# Shaping a nanobody interface against a GCN5-related N-acetyltransferase

The surface covered by the nanobody on the GCN5-related N-acetyltransferase of *Ferrimonas balearica* comprised a largely hydrophobic helical patch, strands bearing several charged side chains, and loops rich in aromatic residues. All structures were computed, and the effects of mutations on binding were estimated from those models rather than measured.

Target sequence: MPLTTLLNGQSLPLKGEFHVRLMHEADLTACCTMLNDPQVNRHLFFAPASDEVYHGHLGPLLSRDAQRHAPVLAIVDAEQRFVGMAGLTKSGDKGVYELGYQLSAAAWGHGLATAASRLLLAIGFDELGATEIKADCYDSNQASKRVLEKTGLGRTIKEYGYFENGTIDRCWFAISEAQYRRSQQVAGTVTEKPAVAA

Starting nanobody: EVQLVESGGGLVQPGGSLTLSCAASGFTFSVFPMAWYRQAPGKKRELVAYISSGGGTDYMKSVKGRFTISRDNAKNSVYLQMNSLRAEDTAVYYCAARILSGLGTYWGQGTLVTVSS

Predicted complex (target, then binder):
């Protein structure tokens, strides 16, 4: 069970030499540096910002209790350096989570966002009782759209013009538990509606 | 633990007014942009109003001029003043706090507004 392994303080291989572990408050300095990189923050609401702003947003997600219910992962290289984060956060609706990620510019192009997102779908649906996982990005953010689609989320709604700095549309993506379970089935074992005894 | 608790919903006549409140706890409220969303039966959730951490506001077209979003950072609260209510405003209204882009949103449980004669 990936979440159990992470909660025991262990790392998991992600892709190539990169690993994931639970994000700690000690990672916040590196995370703030990443978020203040102009290449990273061109599609972020609050960036560049002070450490206080980032700590106010991220700190509540990193407590032990929060991580048991919705993990936030640090993505690290072979030398254990922080190169990104990815996580789930609870929605107000029961069983609904939101998926998010950010990578340092130097870590782009290795498929890490897709790999971390796939791991988080498995954690959400297999271990946390998720019924739906959602994500959003700005309409202009083609790289994020590709990651979300490769991860298996489908486009749902578009929010028009409401967000900071003028007319910037947001695209929402989602995957239901049923859609996730279908994507996990072996192609040669196509099952019509199974008979279920009452 | 992050909590957003909406209140102030109820039954109101067309043309009437309501004020919704959202009390926030478990995070540094003053650095979060806040929003009100609504969801009518059988419809998708839609953004109604938005307020940045610095107080800048924006509204969906059908409510602009009738609804006002505001915040009180000392009370960790966000409000939606709804005037000139119409039947089409009937929905469950949700308070939301936008986490840094790419990590999601904190959501409240919602409060029902019914506009009916």
């Amino acid at each position: 069970m990936p979440l159990t392994t992470l909660l025991n303080g262990q790392s998991l291989p992600l892709k190539g030499e990169f690993h994931v572990r639970l994000m700690h408050e000690a990672d916040l300095t590196a995370c703030c540096t990443m978020l203040n990189d102009p290449q990273v923050n061109r599609h972020l609401f609050f960036a560049p910002a002070s450490d206080e702003v980032y700590h106010g947003h991220l700190g509540p997600l990193l407590s032990r209790d929060a991580q048991r219910h919705a993990p936030v992962l640090a993505i690290v290289d072979a030398e254990q350096r922080f190169v990104g984060m990815a996580g789930l956060t609870k929605s107000g609706d029961k069983g609904v989570y939101e998926l998010g990620y950010q990578l340092s510019a130097a870590a782009w192009g290795h498929g890490l966002a897709t790999a971390a997102s796939r791991l988080l779908l498995a954690i959400g649906f297999d271990e946390l009782g998720a019924t739906e996982i959602k994500a959003d990005c700005y309409d202009s953010n083609q790289a994020s759209k590709r990651v979300l689609e490769k991860t298996g989320l489908g486009r749902t709604i578009k929010e028009y013009g409401y967000f900071e700095n003028g007319t910037i549309d947001r695209c929402w993506f989602a995957i239901s538990e049923a859609q996730y379970r279908r994507s996990q089935q072996v192609a040669g074992t196509v099952t019509e509606k199974p008979a279920v005894a009452a | 633990e992050v909590q957003l608790v909406e209140s102030g919903g109820g039954l109101v006549q067309p043309g009437g007014s309501l004020t919704l409140s959202c009390a926030a706890s478990g995070f540094t409220f003053s650095v979060f942009p806040m929003a009100w969303y609504r969801q009518a039966p059988g419809k998708k959730r839609e953004l109604v109003a938005y307020i940045s951490s610095g107080g800048g506001t924006d509204y969906m077209k059908s409510v602009k001029g009738r609804f006002t979003i505001s915040r009180d950072n000392a009370k960790n609260s966000v409000y939606l003043q709804m005037n000139s209510l119409r039947a089409e405003d009937t929905a469950v209204y949700y308070c939301a706090a936008r986490i840094l882009s790419g990590l999601g949103t904190y959501w409240g449980q919602g409060t029902l507004v019914t506009v009916s004669s």

Residues were numbered sequentially along each chain, not by an antibody convention. At the start, the binder's third complementarity-determining region (CDR3) placed Leu100 against target Phe46, Tyr54 and His57, and paired Arg98 with target Asp136. CDR1 also lay against the helical patch, while CDR2 and the framework met target Tyr162 and Phe163. Each candidate was made from, and compared with, the best design so far, called the working design.

## 1. Position 52

Asparagine in place of Ser52 left the predicted stability of the complex about the same. This CDR2 serine had no steady target contact, and asparagine only grazed target Asn165 in a shifted pose. The starting sequence remained the working design.

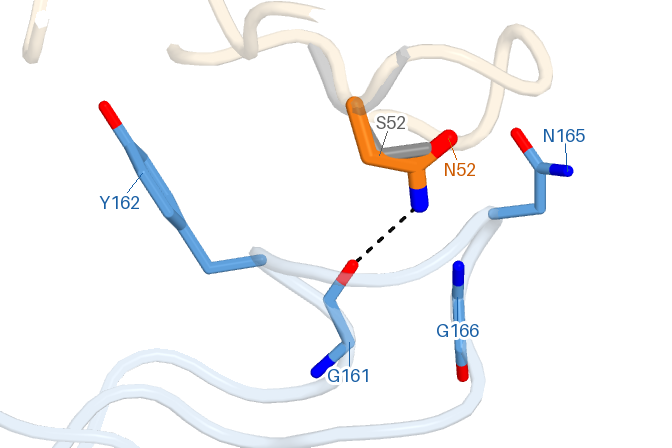
Asparagine (orange) in place of Ser52 (gray) near target Tyr162 and Asn165 (blue), with the old binder laid onto the new pose. Here and below, any dashes link polar atoms that lie close in one sampled model; the text counts only contacts that most of the models share.

## 2. Positions 52 and 105

Asparagine in place of Ser52, with serine in place of Thr105, was predicted neither to stabilize nor to destabilize the complex. Asn52 found no steady partner. In CDR3, a backbone hydrogen bond to target Glu98 gave way to glancing contacts, with no evident net cost. Neither mutation was kept.

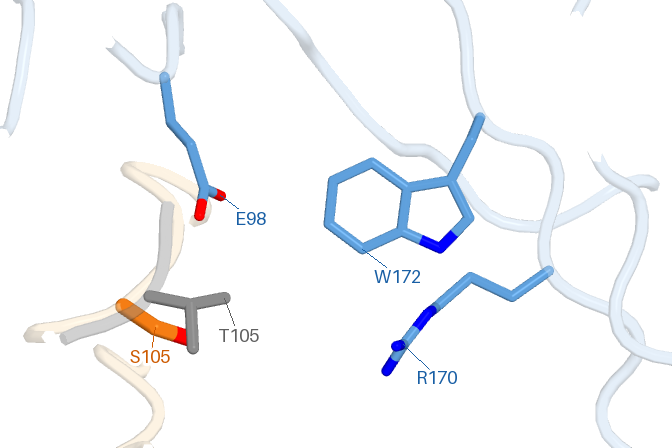
Serine in place of Thr105, with target Glu98, Arg170 and Trp172.

## 3. Positions 58 and 106

Glycine in place of Asp58 and aspartate in place of Tyr106 made little difference to predicted stability and were dropped. The original side chains had rested against target Tyr162 and Leu61, respectively. That packing disappeared, but the pose shifted, and new polar contacts between the framework and target Asp93 and Glu132 may have compensated.

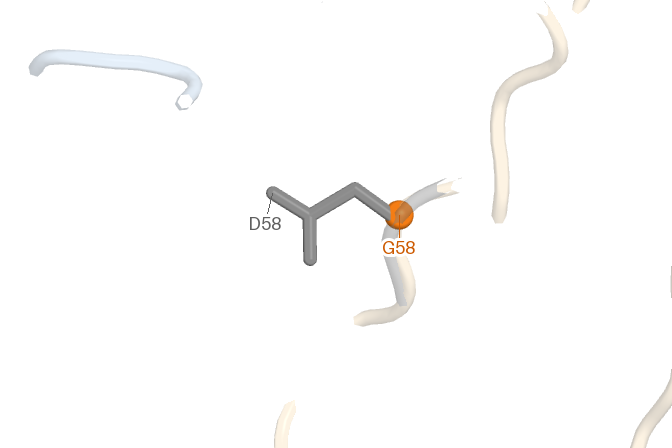
Glycine in place of Asp58, with the old binder laid onto the new pose.

## 4. Positions 33 and 104

Methionine in place of Pro33, with leucine in place of Gly104, was predicted to destabilize the complex greatly and was rejected. Pro33 had met target Phe46, while Gly104 had lain just within reach of target Thr89 and Glu98. The candidate could not be placed reliably, so its contacts offered no explanation. CDR3 may have needed the small size or flexibility of glycine, but neither mutation was tested alone.

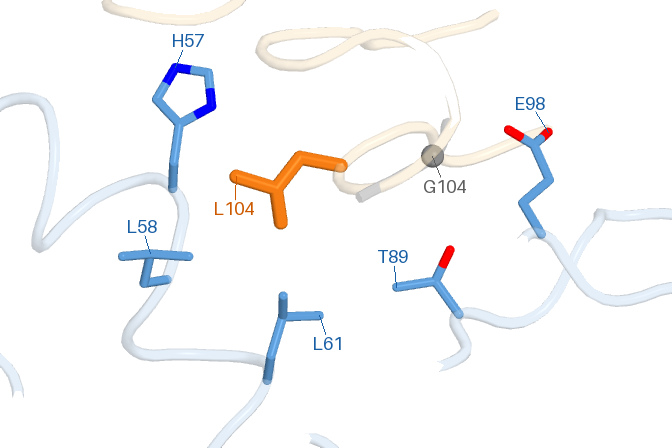
Leucine in place of Gly104, laid onto the earlier pose near target His57, Thr89 and Glu98.

## 5. Positions 99 and 100

Serine in place of Ile99 and proline in place of Leu100 were predicted to stabilize the complex greatly, and both entered the working design. Position 99 exchanged packing against target Thr89 for a hydrogen bond to target His57. Proline lost leucine's backbone hydrogen bond to that histidine, but retained its packing partners and added target Ala49.

The pose also shifted, bringing framework Arg45 and Leu47 into backbone hydrogen bonds with target Tyr160. Because proline restricts the backbone, it may have held CDR3 in a shape suited to this arrangement, although the two mutations were not separated here.

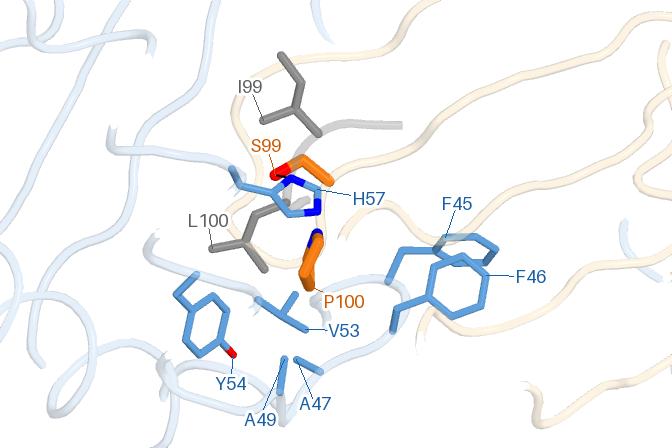
Serine in place of Ile99 and proline in place of Leu100, with target Phe46, Ala49, Tyr54 and His57.

## 6. Position 101

With threonine in place of Ser101, predicted stability was essentially unchanged. Serine had touched target Leu58, and threonine, with its extra methyl group, also reached target Leu35 and Tyr54. The wider packing brought no clear benefit, and serine stayed.

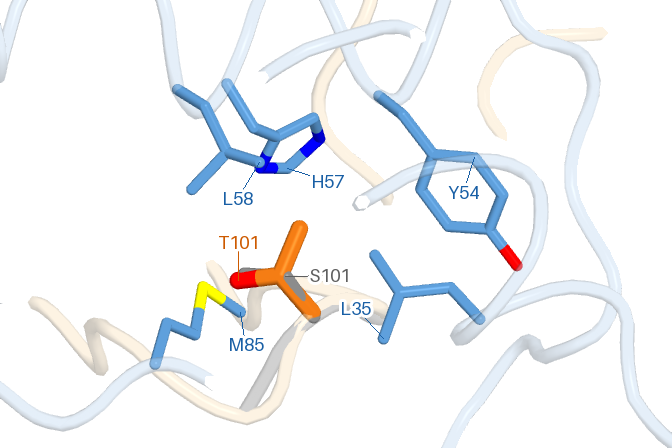
Threonine in place of Ser101, with target Leu35, Tyr54 and Leu58.

## 7. Positions 98 and 100

Glutamate in place of Arg98, with threonine in place of Pro100, was predicted to destabilize the complex severely and was discarded. Arginine had formed salt bridges with target Asp136 and Glu159, despite lying near the positive target Arg170. Glutamate paired with Arg170 instead, while Thr100 lacked proline's packing against target Ala49 and Tyr54. Charge reversal beside acidic residues, loss of the proline ring, or both could have been responsible.

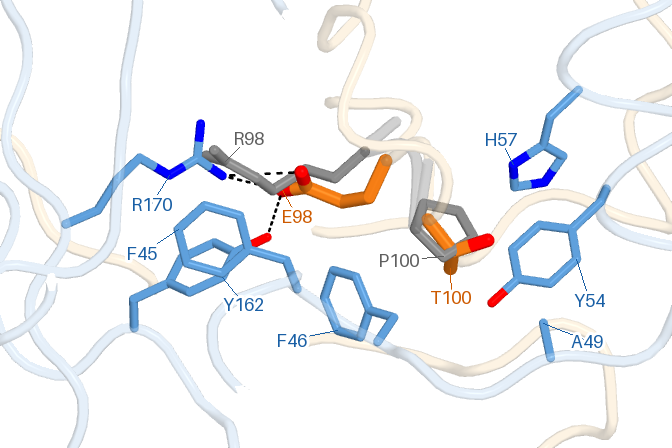
Glutamate in place of Arg98 and threonine in place of Pro100, with target Phe46, His57, Tyr162 and Arg170.

## 8. Position 33

Leucine in place of Pro33 was predicted to stabilize the complex and was carried forward. Where proline had met only target Phe46, this CDR1 leucine also reached target Phe45, suggesting that a longer aliphatic side chain covered the aromatic pair better. The backbone of binder Leu103 also gained a hydrogen bond to target His57.

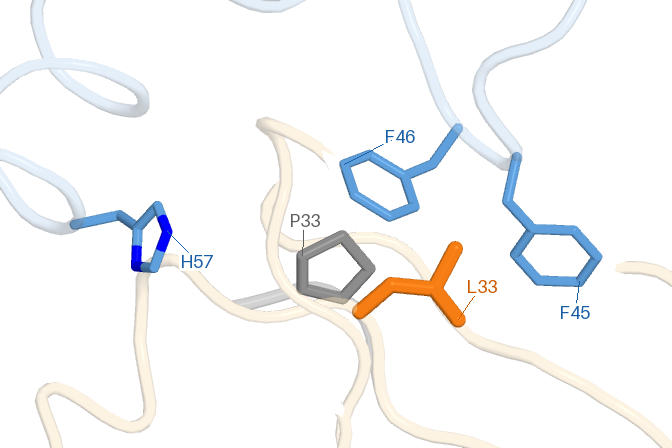
Leucine in place of Pro33, with target Phe45, Phe46 and His57.

## 9. Positions 31 and 105

Isoleucine in place of Val31 and lysine in place of Thr105 destabilized the modelled complex, so neither was retained. Ile31 lost valine's contact with target Val53. Lys105 gained a salt bridge to target Asp136 but surrendered threonine's hydrogen bonding to target Glu98. The new charge pair apparently did not offset these losses.

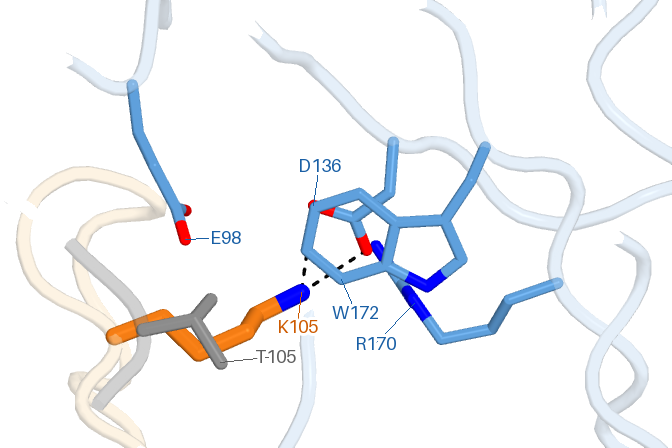
Lysine in place of Thr105, with target Glu98, Asp136 and Trp172.

## 10. Position 52

Asparagine in place of Ser52, now on the updated working design, was again neutral in the prediction and was not adopted. Neither side chain engaged the target steadily, consistent with a position at the margin of the interface.

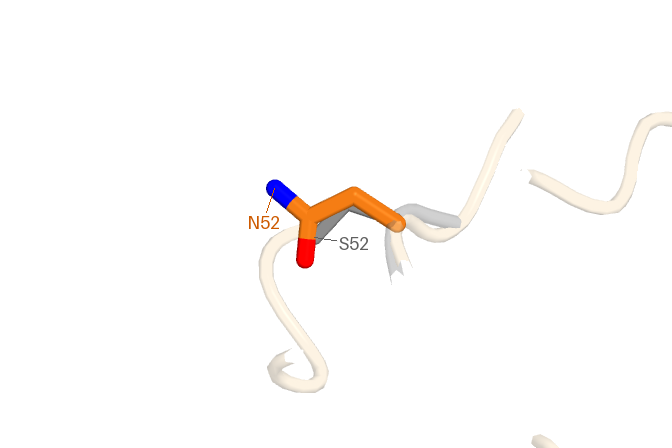
Asparagine in place of Ser52, with no target residue close enough to be drawn.

## 11. Positions 100 and 105

Leucine in place of Pro100 and arginine in place of Thr105 were predicted to destabilize the complex sharply. Leucine lacked proline's contacts with target Val53 and Tyr54. Arg105 formed salt bridges with target Asp136 and Glu159 but approached the like charge of target Arg170. Meanwhile, binder Arg98 lost its own bridge to Glu159, suggesting competition between the binder's arginines. The working design was unchanged.

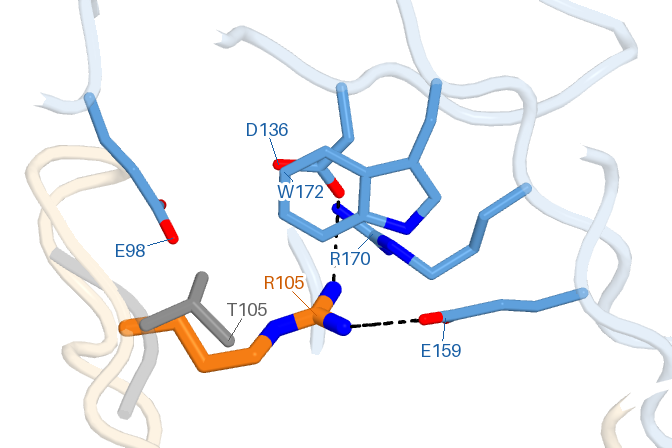
Arginine in place of Thr105, with target Glu98, Asp136, Glu159 and Arg170.

## 12. Positions 53 and 100

For tryptophan in place of Ser53, combined with leucine in place of Pro100, a large destabilization was predicted. The CDR2 serine had only brushed target Val53, whereas tryptophan covered target Phe46, Ala49 and Val53. Position 100, however, lost target Val53 and His57, and the framework lost packing at target Ile157, Phe163 and Glu164. The added hydrophobic contact did not rescue the candidate, which was set aside.

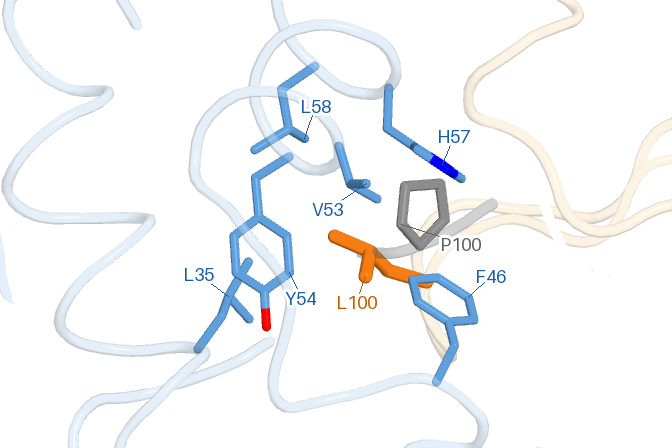
Leucine in place of Pro100, with target Phe46, Val53, Tyr54 and His57.

## 13. Positions 32 and 100

Tyrosine in place of Phe32, with leucine in place of Pro100, was predicted to destabilize the complex and was not kept. Either aromatic ring at position 32 lay against target His57. Leucine lost target Val53 and Tyr54, and binder Ser101 and Leu103 lost hydrogen bonds to His57, making position 100 the likelier cause.

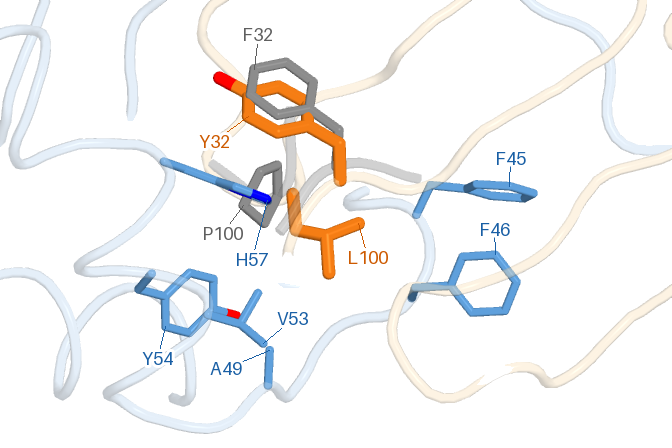
Tyrosine in place of Phe32 and leucine in place of Pro100, with target Phe46, Val53, Tyr54 and His57.

## 14. Positions 101 and 105

Together, threonine in place of Ser101 and serine in place of Thr105 were predicted to stabilize the complex, giving a new working design. Thr101 preserved hydrogen bonds to target His57 and Gln102 while extending its packing from target Leu58 to Leu35, Tyr54 and His57. Ser105 kept the hydrogen bonding to target Glu98 but no longer rested on target Trp172.

Both mutations had appeared in neutral candidates earlier. The benefit may therefore have depended on their pairing or on mutations acquired in the meantime.

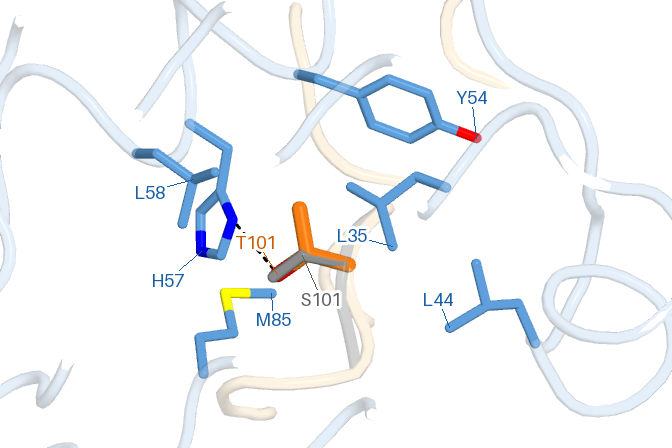
Threonine in place of Ser101, with target Leu35, Tyr54, His57 and Leu58.

## 15. Positions 100 and 101

Leucine in place of Pro100 and serine in place of Thr101, both reversions, strongly destabilized the predicted complex and were rejected. Leucine traded target Val53 and Tyr54 for Phe46, and serine retained only the contact with target Leu58. Neither position now packed against target Tyr54, which plausibly loosened the hold of CDR3 on the helix.

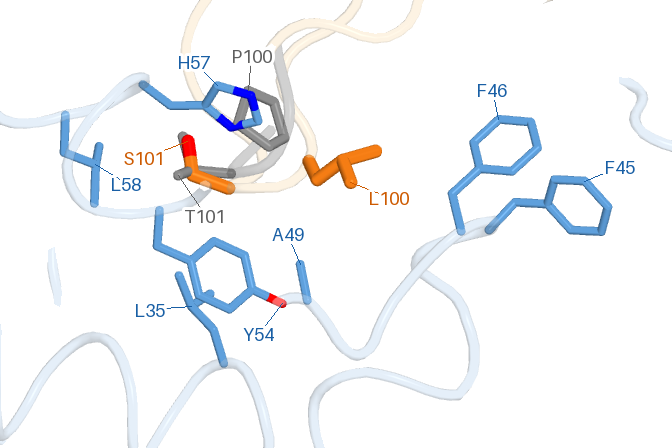
Leucine in place of Pro100 and serine in place of Thr101, with target Phe46, Tyr54, His57 and Leu58.

## 16. Position 33

Isoleucine in place of Leu33 had no appreciable effect on predicted stability, and leucine stayed. Isoleucine touched target Phe45 and Phe46, whereas leucine in this working design touched only Phe46. The two isomers seemed to serve equally well, so reaching Phe45 was probably not decisive by itself.

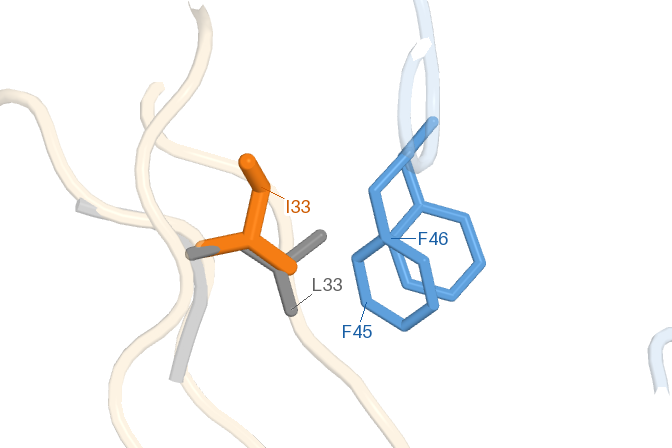
Isoleucine in place of Leu33, with target Phe45 and Phe46.

## 17. Position 100

Valine in place of Pro100 was predicted to destabilize the complex, and proline was retained. Valine kept target Tyr54 and gained Ala49, but lost Val53 and His57. The neighbouring binder Thr101 also lost its hydrogen bonds to target His57 and Gln102. This single mutation isolated the value of proline and, since valine is similarly small and nonpolar, suggested that the ring's shape and rigidity mattered.

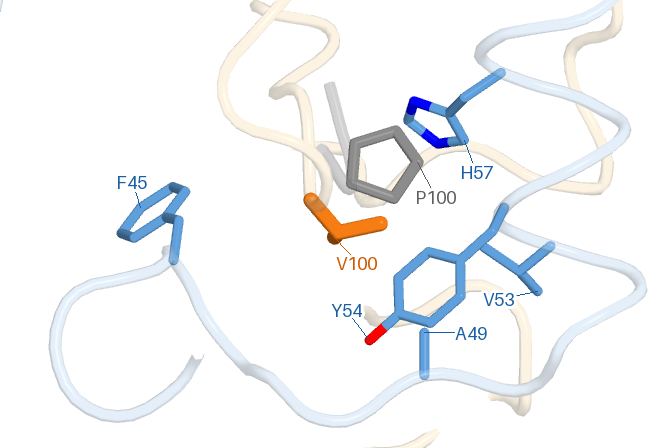
Valine in place of Pro100, with target Ala49, Val53, Tyr54 and His57.

## 18. Positions 59 and 101

Phenylalanine in place of Tyr59, with lysine in place of Thr101, was predicted to destabilize the complex greatly and was discarded. Tyr59 had only skimmed target Phe163, whereas Thr101 had nestled among target Leu35, Tyr54, His57 and Leu58. A long, charged side chain would probably fit poorly in that mostly nonpolar recess, but no dependable pose emerged to support this explanation.

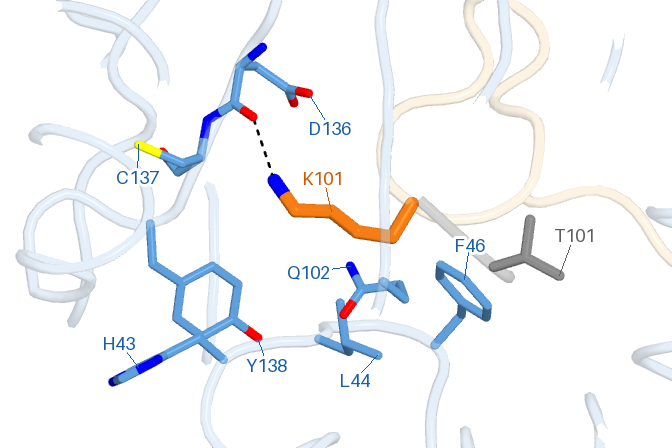
Lysine in place of Thr101, laid onto the earlier pose near target Leu44, Phe46, Gln102 and Asp136.

## The resulting design and the target's preferences

The best design was candidate 14, whose modelled complex had a confident interface and was predicted to be far more stable than the starting one. It carried leucine in place of Pro33, serine in place of Ile99, proline in place of Leu100, threonine in place of Ser101 and serine in place of Thr105.

Final nanobody: EVQLVESGGGLVQPGGSLTLSCAASGFTFSVFLMAWYRQAPGKKRELVAYISSGGGTDYMKSVKGRFTISRDNAKNSVYLQMNSLRAEDTAVYYCAARSPTGLGSYWGQGTLVTVSS

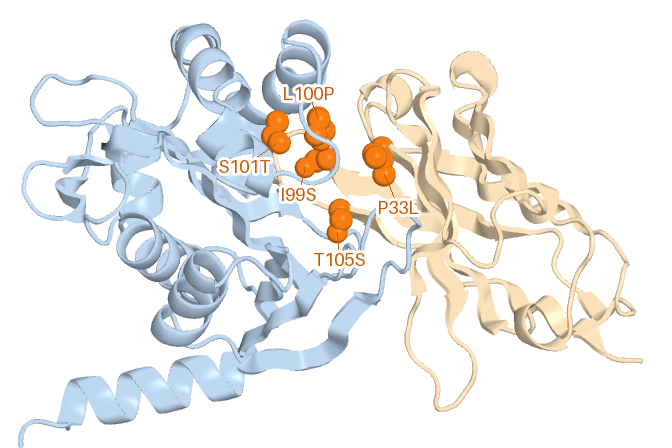
The whole final complex, with the target pale blue, the binder pale orange and the side chains that differ from the start as orange spheres.

Above all, the predictions favored a CDR3 with compact side chains fitted to the target helix around Tyr54 and His57. Proline suited binder position 100, flanked by serine at 99 and threonine at 101, which combined hydrogen bonding with nonpolar packing. At binder position 33, they favored leucine or isoleucine against target Phe46.

On the target's strands, the favored designs kept arginine at binder position 98, facing Asp136 and Glu159, and a small hydroxyl-bearing residue at 105, facing Glu98. The framework also carried part of the interface, through backbone pairing of Arg45 and Leu47 with target Tyr160. Binder position 52 accepted serine or asparagine equally.

The clearest change to avoid was replacement of Pro100, since every candidate that removed it was predicted to destabilize the complex. The predictions also disfavored candidates with glutamate at binder position 98, lysine at 101, leucine at 104 or a long basic side chain at 105, although each of these was tested only alongside another mutation.